Antibody Fv substitutions against TusC

The target is sulfurtransferase complex subunit TusC from Gammaproteobacteria.

Target sequence: MATIAVILTNPPYGNTNASEGVEFALASTNYGHECSVFFVGTGVLQLMANQQPATQKHHAKQLKVMPFYDIEDCYACAASLLKHNISVDTVPIDIHPLTPDELRATLATFDHTVTF

Starting Fv, numbered sequentially along each chain: VH: DVQLQESGPSLVKPSQTLSLTCSVTGDSVTSGIWSWIRKFPGNRLEYMGYVNRAGETYYNPSLKSRISITRDTSKNQYYLDLNSVTTEDTATYYCANRRLIYWGQGTLVTVSA VL: DIVLTQSPATLSVTPGNSVSLSCRASQSVNTHLHWYQQKSHESPRLLIKYAETRISGIPSRFRGRGRGTRFRLSINSVETEDFGMYFCQQKRRNDWTFGGGTKLEIK

This is the structural model for those sequences.
Amino acid sequence: MATIAVILTNPPYGNTNASEGVEFALASTNYGHECSVFFVGTGVLQLMANQQPATQKHHAKQLKVMPFYDIEDCYACAASLLKHNISVDTVPIDIHPLTPDELRATLATFDHTVTF
Amino acid sequence: DVQLQESGPSLVKPSQTLSLTCSVTGDSVTSGIWSWIRKFPGNRLEYMGYVNRAGETYYNPSLKSRISITRDTSKNQYYLDLNSVTTEDTATYYCANRRLIYWGQGTLVTVSA
Amino acid sequence: DIVLTQSPATLSVTPGNSVSLSCRASQSVNTHLHWYQQKSHESPRLLIKYAETRISGIPSRFRGRGRGTRFRLSINSVETEDFGMYFCQQKRRNDWTFGGGTKLEIK
């Protein structure tokens, strides 16, 4: 059993990296790993309200599944949220914003990091 | 909603094994991560350990040689066994999910000759 | 081993007054400090996560502050339903520890 930080850096469109990252996080808990998810850079765009088109709505639903897999420690870079004008009050899942220094310190507590 | 309920003996003699059951409703015992916590006289809380979805366990190092957490999927239950108890193991024992959001009501176990 | 020291051990207050409960960590836990309430004959309930974030349904009179090693839980205008035990808990690693608790009681 290991602790894994899944870092999501891609928007929910343009390619499958965002969905692959969430799928990896969900799968890792089924293999007995403890997983936390970090939205960084353009990855915070996955947290925008009112996602369009339908594929982005599906991704938003997939994010909402994470608490049922005990992935409730979801973090977002506060600087990235500010840059993209995203308020924590509007996001579809419960997130804990971290400053860049807090992000680095929190990531250092994990056994492994994987970036999508 | 998830509900948890502890059951087991309220009195255990020193050197015996303390065995408790947690019954889980509203979720499958294999779909969650399940913990044991105890509260000593004087209100000190101790996180004892958990069993994850794969059946792997984490134990508090202070208990590692004495503690076992297991589960039974057919009964939707998970269990605590604490070996070689002493009077210092007298406490209220709680089952809870990993994140400590859903808790059982607690069961007092007294270790006494 | 991260030791959490809560003070005061007991705090007597008249309903309507405000209080502040302290939790000190032996080493930095960054923001990974959580607050629980336990009323008589009830199981613990999570109030505040990550030092400052109220759990849904928790009244706004509860406010958490802090980072690193020093944390406080404030209760503005204490109500009769608020009496009970308050625990801090650190969740920086798998070695989760609790503070010794502060008993909030009627004066």

Every structure and outcome here is a computed prediction, not an experimental measurement.

Step 1. Scoring places heavy-chain R99W with light-chain Y50H below the starting design in predicted binding. R99, in CDR-H3, forms a salt bridge with target D73, while Y50, in CDR-L2, hydrogen-bonds to target D73 and Y75 and rests against Y75 and H96. The variant has no reliable pose, and either substitution could be responsible.

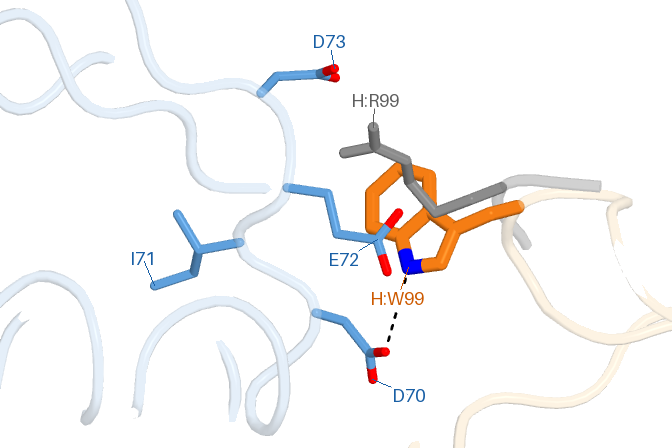
Heavy-chain R99W near target D70, E72 and D73, with the old side chain gray, the new one orange and target residues blue. Throughout, dashed lines are the polar contacts of just the one model drawn; only those that persist from model to model count as bonds in the text.

Step 2. Heavy-chain R53Y has lower predicted affinity than the working design, still the starting Fv. This CDR-H2 arginine pairs with target D70, packs against Y69 and hydrogen-bonds to the backbone of F68 and Y69. Tyrosine lacks its charge and flexible reach, which may explain why no dependable complex emerges.

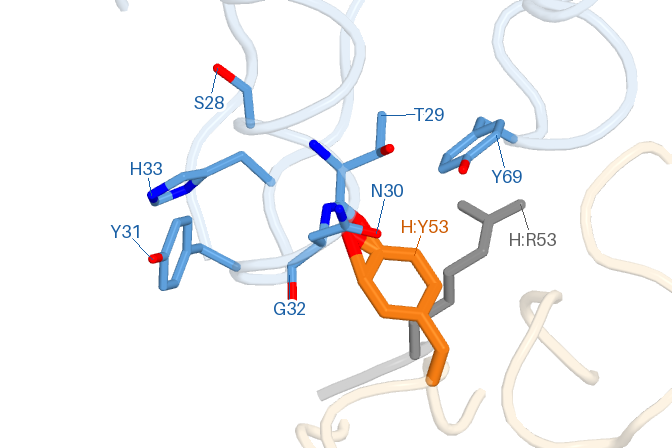
Heavy-chain R53Y near target T29, N30 and Y69.

Step 3. Introduced together, light-chain H32P and R93I improve predicted binding, and both enter the working design. Proline in CDR-L1 gives up histidine's hydrogen bond to target T106 and only grazes D73 and Y75. In CDR-L3, isoleucine settles against target T3 and F110, where arginine had no stable contact. This nonpolar packing plausibly helps, though the two effects cannot be separated. Heavy-chain R53 also shifts from target D70 toward T29 and N30.

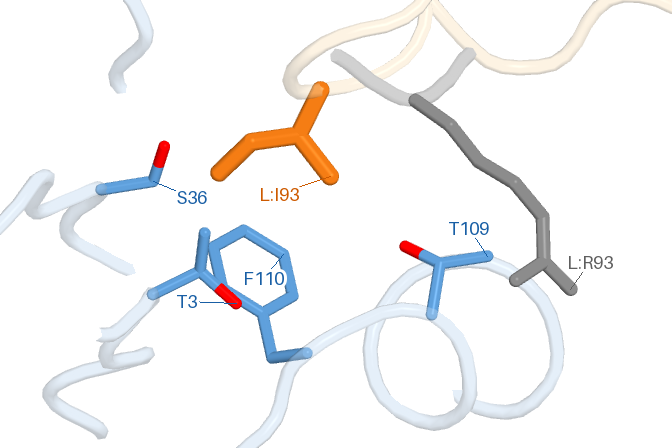
Light-chain R93I near target T3, T109 and F110.

Step 4. The predicted affinity of heavy-chain Y50I and N52D with light-chain T31N and R92Y is severely compromised, and the pose is uncertain. In CDR-H2, Y50 hydrogen-bonds to target E34 and N52 to the backbone of target G32; the two light-chain residues make only glancing contact. Isoleucine cannot keep the first bond, and aspartate may be repelled by E34.

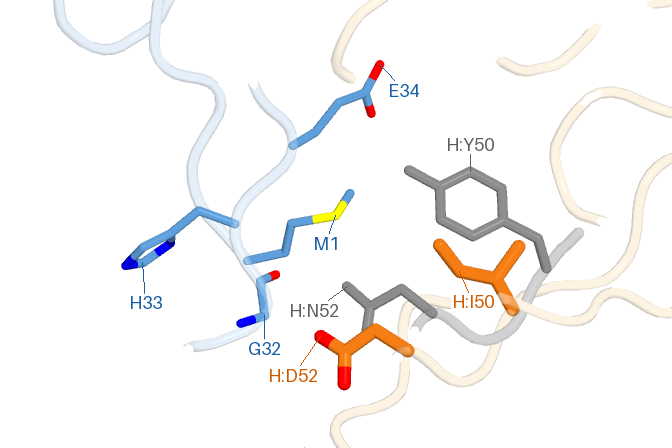
Heavy-chain N52D and Y50I near target M1, G32 and E34.

Step 5. With heavy-chain Y50K, R53Y and R98F plus light-chain T31W, predicted affinity falls far below that of the working design. The substitutions remove the side chains that hydrogen-bond to target E34, T29 and N30, and put aromatic rings at two lightly engaged positions, one beside acidic target D70. With no trustworthy pose, the cause remains open.

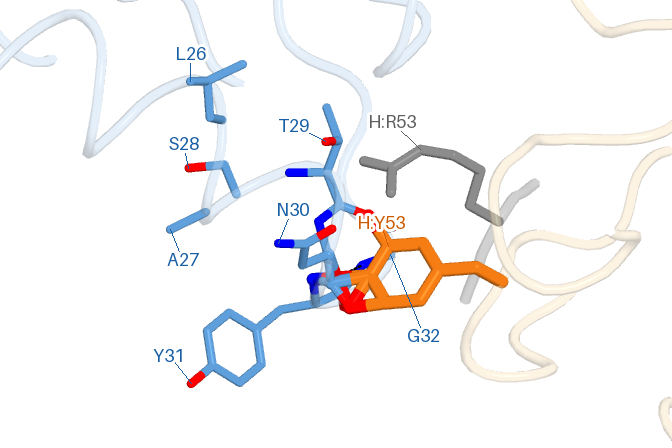
Heavy-chain R53Y near target L26, T29 and N30.

Step 6. Scoring puts heavy-chain G32K, N52Y and R99K with light-chain T31L far below the working design in predicted binding. Beforehand, N52 hydrogen-bonds to the backbone of target G32, and R99 now pairs with target E72. Three of the replacements add bulk close to the target, so crowding is possible, but the model cannot place the variant with confidence.

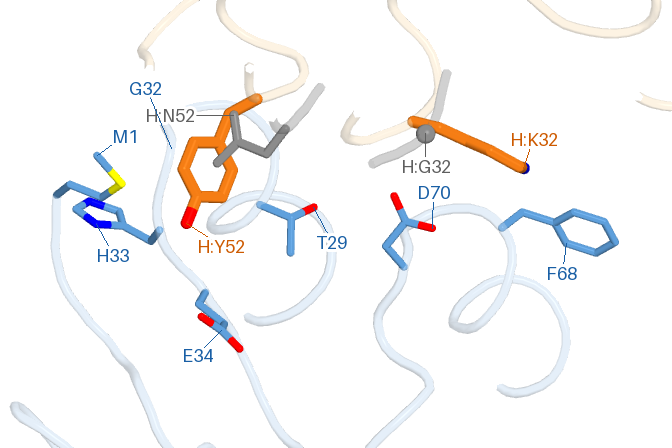
Heavy-chain N52Y and G32K near target G32, E34, F68 and D70.

Step 7. Heavy-chain I33S has higher predicted affinity and joins the working design. Isoleucine, in CDR-H1, packs against target D70 and hydrogen-bonds to it through its own backbone. Serine also hydrogen-bonds to D70, and its small polar side chain probably suits a carboxylate better. Nearby, heavy-chain R98 gains a salt bridge to target D70, and heavy-chain N52 a hydrogen bond to target E34.

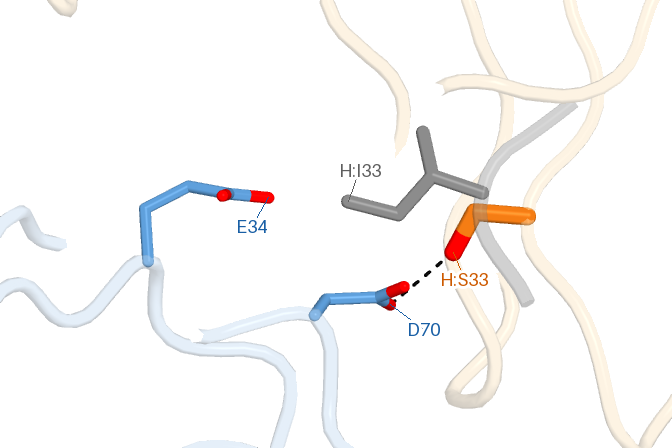
Heavy-chain I33S near target E34 and D70.

Step 8. Together, heavy-chain S33V and T57R are a setback for predicted binding. Valine packs against target D70 without serine's hydrogen bond, and the salt bridge and E34 bond gained in step 7 disappear. Position 57 only brushes target M1 with either residue, so the return to a nonpolar side chain at 33 is the likelier cause.

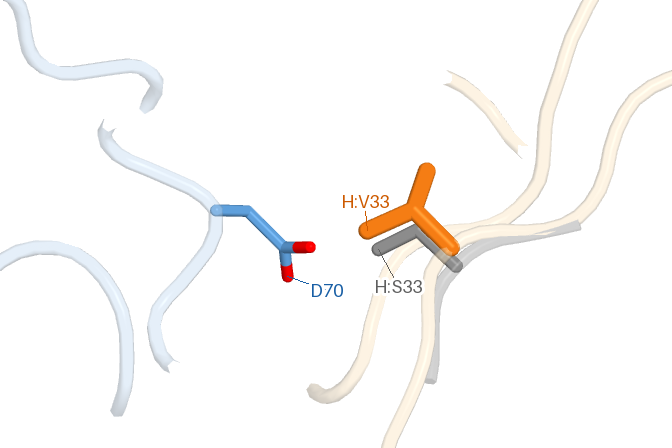
Heavy-chain S33V beside target D70.

Step 9. Predicted affinity with heavy-chain Y50H and R99K is essentially unaltered, and the working design stays. Histidine keeps tyrosine's hydrogen bond to target E34 but not its packing. Lysine still lies against target E72, without arginine's salt bridge. Both replacements preserve part of the original role, which may be enough.

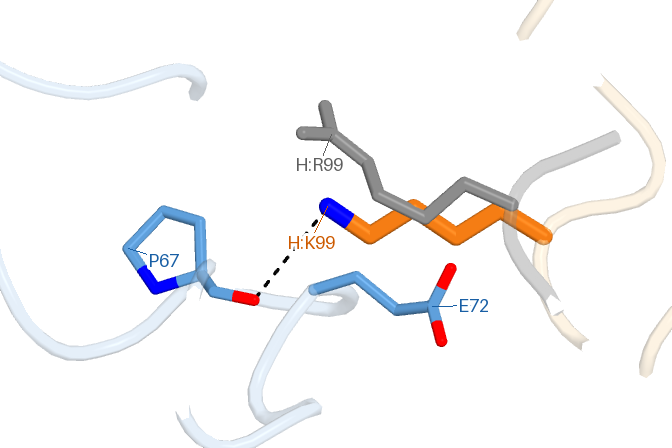
Heavy-chain R99K near target P67 and E72.

Step 10. With heavy-chain S33G and A54L, predicted affinity decreases sharply. Glycine loses the hydrogen bond to target D70. Leucine, in CDR-H2, packs against target N30, which alanine only skimmed, but heavy-chain N52 loses its bonds to target G32 and E34. The missing hydroxyl or a loop displaced by leucine could each account for the drop.

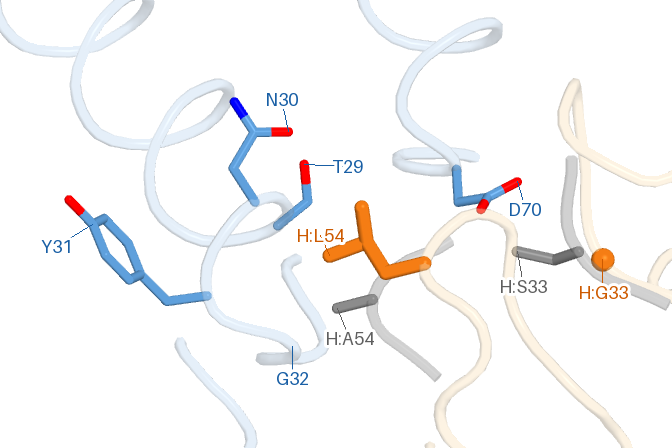
Heavy-chain A54L and S33G near target N30, G32 and D70.

Step 11. Scoring places heavy-chain R53S with R99E far below the working design in predicted binding, with no settled pose. Serine is probably too short to replace arginine's hydrogen bonds to target T29 and N30 and its packing on Y69. Glutamate turns the salt bridge with target E72 into a likely repulsion.

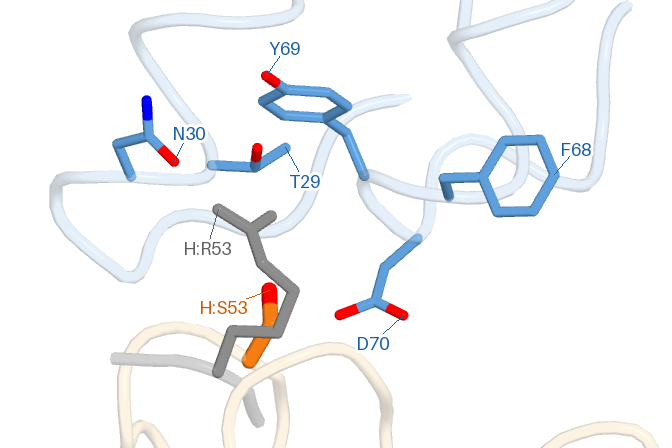
Heavy-chain R53S, overlaid on the earlier design's pose, near target T29, N30 and Y69.

Step 12. Heavy-chain R99K and I101E with light-chain P32H and K91A give much lower predicted affinity and no convincing complex. Beforehand, R99 and K91 both form salt bridges with target E72, P32 rests against target D73 and Y75, and I101 has no lasting contact. Removing one positive charge and adding a negative one may weaken attraction to this acidic patch.

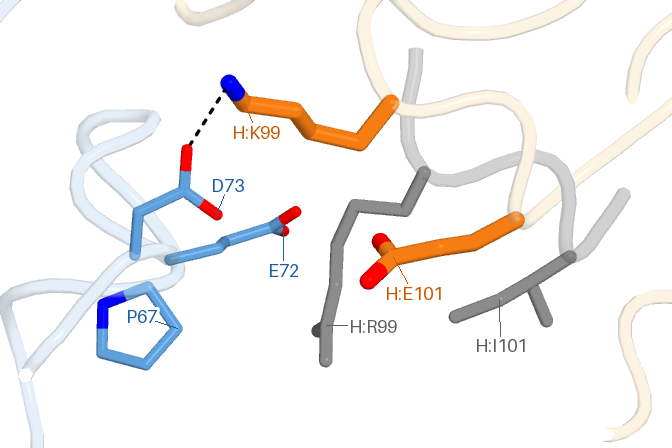
Heavy-chain R99K and I101E near target E72 and D73.

Step 13. Introduced together, heavy-chain N52L and light-chain P32Y are a major setback for predicted binding. Leucine cannot make asparagine's hydrogen bonds to target E34 and the G32 backbone. Tyrosine trades proline's contact with target D73 for packing and a hydrogen bond at T106, while light-chain N30 loses hold of target H96 and E102. The new contacts apparently do not repay these losses.

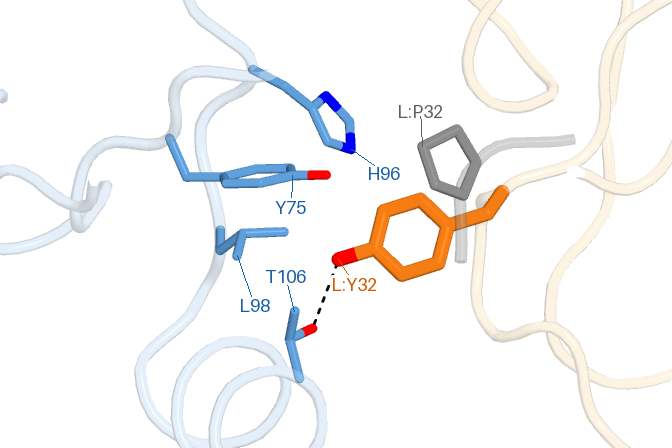
Light-chain P32Y near target Y75, H96 and T106, with the old binder overlaid on the new pose.

Step 14. Predicted affinity with heavy-chain R99K alone is about unchanged, and the working design keeps arginine. Lysine again lies against target E72 without the salt bridge. That bridge therefore seems dispensable when the charge is kept, and the drops in steps 6 and 12 probably involve the accompanying substitutions.

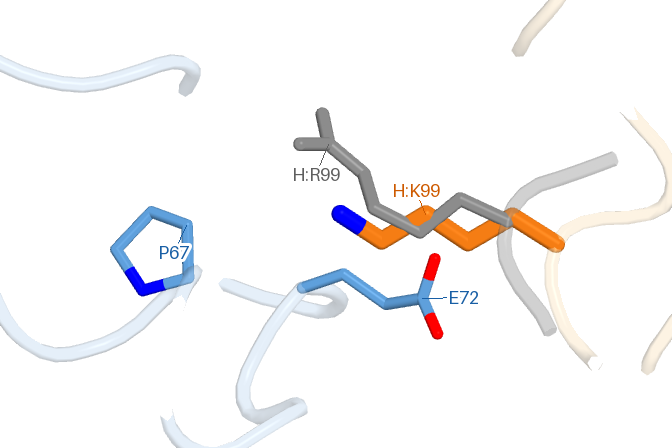
Heavy-chain R99K beside target P67 and E72.

Step 15. With heavy-chain N52R and light-chain R92N, predicted affinity decreases greatly. The new arginine forms a salt bridge with target E34 and hydrogen-bonds to the target H33 backbone, replacing asparagine's bond to G32. However, heavy-chain Y50 stops packing against target E34, and heavy-chain R98 moves from target D70 to E72. Light-chain position 92 loses a faint contact with target T109. The longer side chain at 52 may disturb its neighbors, though the contacts do not clearly explain so large a drop.

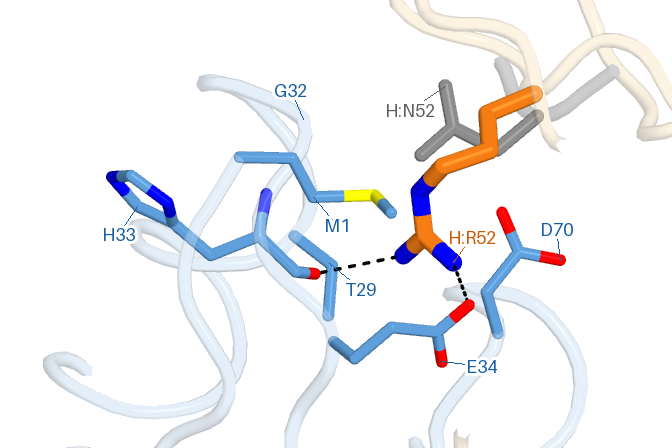
Heavy-chain N52R near target G32, H33 and E34.

Step 16. Scoring places heavy-chain S31R, R99K and L100P with light-chain N30Y above the working design in predicted binding, and all four are carried forward. Tyrosine, in CDR-L1, loses asparagine's backbone hydrogen bond to target H96 but extends its packing from target E102 to A105. R31 just reaches target F68, K99 stays against target E72, and P100 makes no steady contact. Light-chain Y50 regains a hydrogen bond to target D73. The ring's broader packing may help, but its share is unknown.

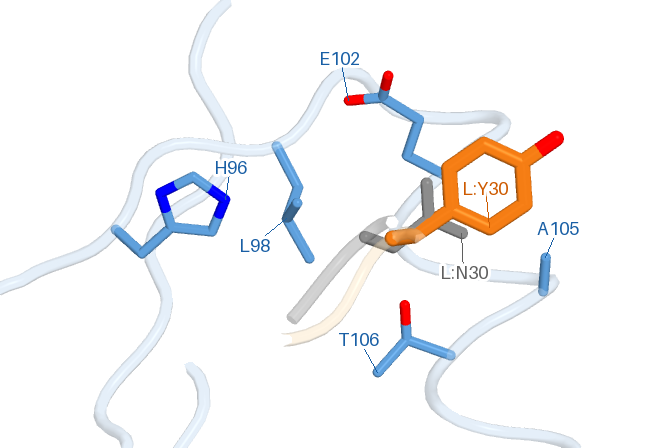
Light-chain N30Y near target H96, E102 and A105.

Step 17. Heavy-chain R53M, E56S and R98K with light-chain K49F have far lower predicted affinity, and the pose is unresolved. Methionine cannot reproduce R53's hydrogen bonds to target T29 and N30, and serine offers less than E56 to pack against target M1 and G32. Lysine may not match R98's bridges to both target E34 and E72, while phenylalanine removes the framework salt bridge to target D94. Any of these could contribute.

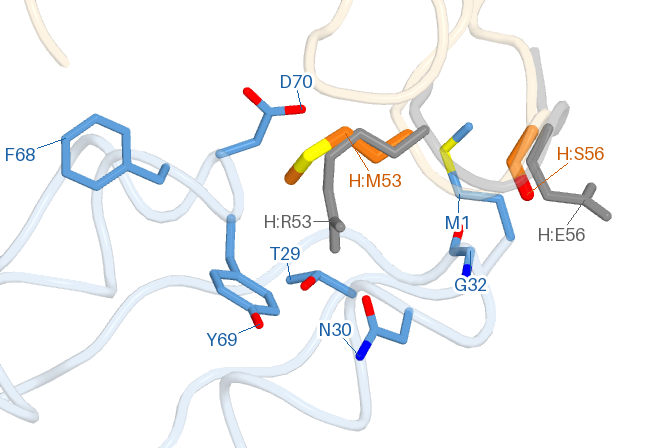
Heavy-chain R53M and E56S, overlaid on the earlier design's pose, near target M1, T29, N30 and G32.

Step 18. Introduced together, heavy-chain A54N and light-chain I93P improve predicted binding and are kept. Asparagine packs against target N30, as leucine did in step 10, but also hydrogen-bonds to its backbone. Proline preserves isoleucine's contacts with target T3, T109 and F110 and may stiffen CDR-L3. Heavy-chain R53 recovers its salt bridge to target D70, N52 switches from the target G32 backbone to that of T29, and heavy-chain Y50 releases target E34. Neither substitution is tested alone.

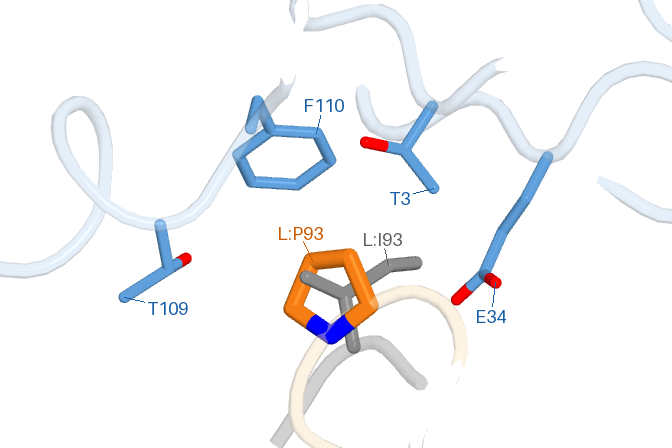
Light-chain I93P near target T3, T109 and F110.

The step 18 design is the best overall, with a confidently modelled interface and far better predicted binding than the start. It carries heavy-chain S31R, I33S, A54N, R99K and L100P, and light-chain N30Y, H32P and R93P.

Final Fv: VH: DVQLQESGPSLVKPSQTLSLTCSVTGDSVTRGSWSWIRKFPGNRLEYMGYVNRNGETYYNPSLKSRISITRDTSKNQYYLDLNSVTTEDTATYYCANRKPIYWGQGTLVTVSA VL: DIVLTQSPATLSVTPGNSVSLSCRASQSVYTPLHWYQQKSHESPRLLIKYAETRISGIPSRFRGRGRGTRFRLSINSVETEDFGMYFCQQKRPNDWTFGGGTKLEIK

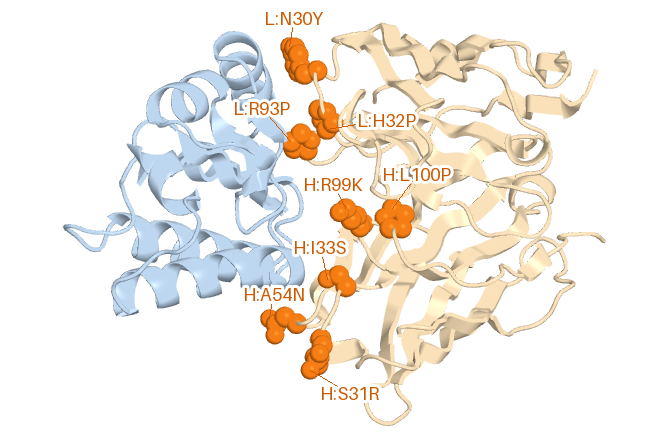
The final complex, with the target pale blue, the binder pale orange and side chains that differ from the start as orange spheres.

The predictions favor positive charge facing this target's acidic residues: heavy-chain R53 at D70, heavy-chain R98 and light-chain K91 at E72, light-chain K49 at D94 and light-chain R67 at E102. Heavy-chain position 99 accepts arginine or lysine. They also favor compact hydrogen-bonding side chains, with heavy-chain S33 at target D70, and heavy-chain N52 and N54 at the backbone of target T29 and N30.

On the light chain, the preferred packing comes from proline or isoleucine at 93 against target T3, T109 and F110, Y30 against target A105, and Y50 against target D73, Y75 and H96. Light-chain W96 hydrogen-bonds to target E34.

The predictions argue against replacing heavy-chain N52 or R53, losing the hydroxyl at heavy-chain 33, or bringing acidic residues near target E34 and E72. Most of this evidence comes from combined substitutions; only the benefit of I33S, the cost of R53Y and the neutrality of R99K, all in the heavy chain, are isolated.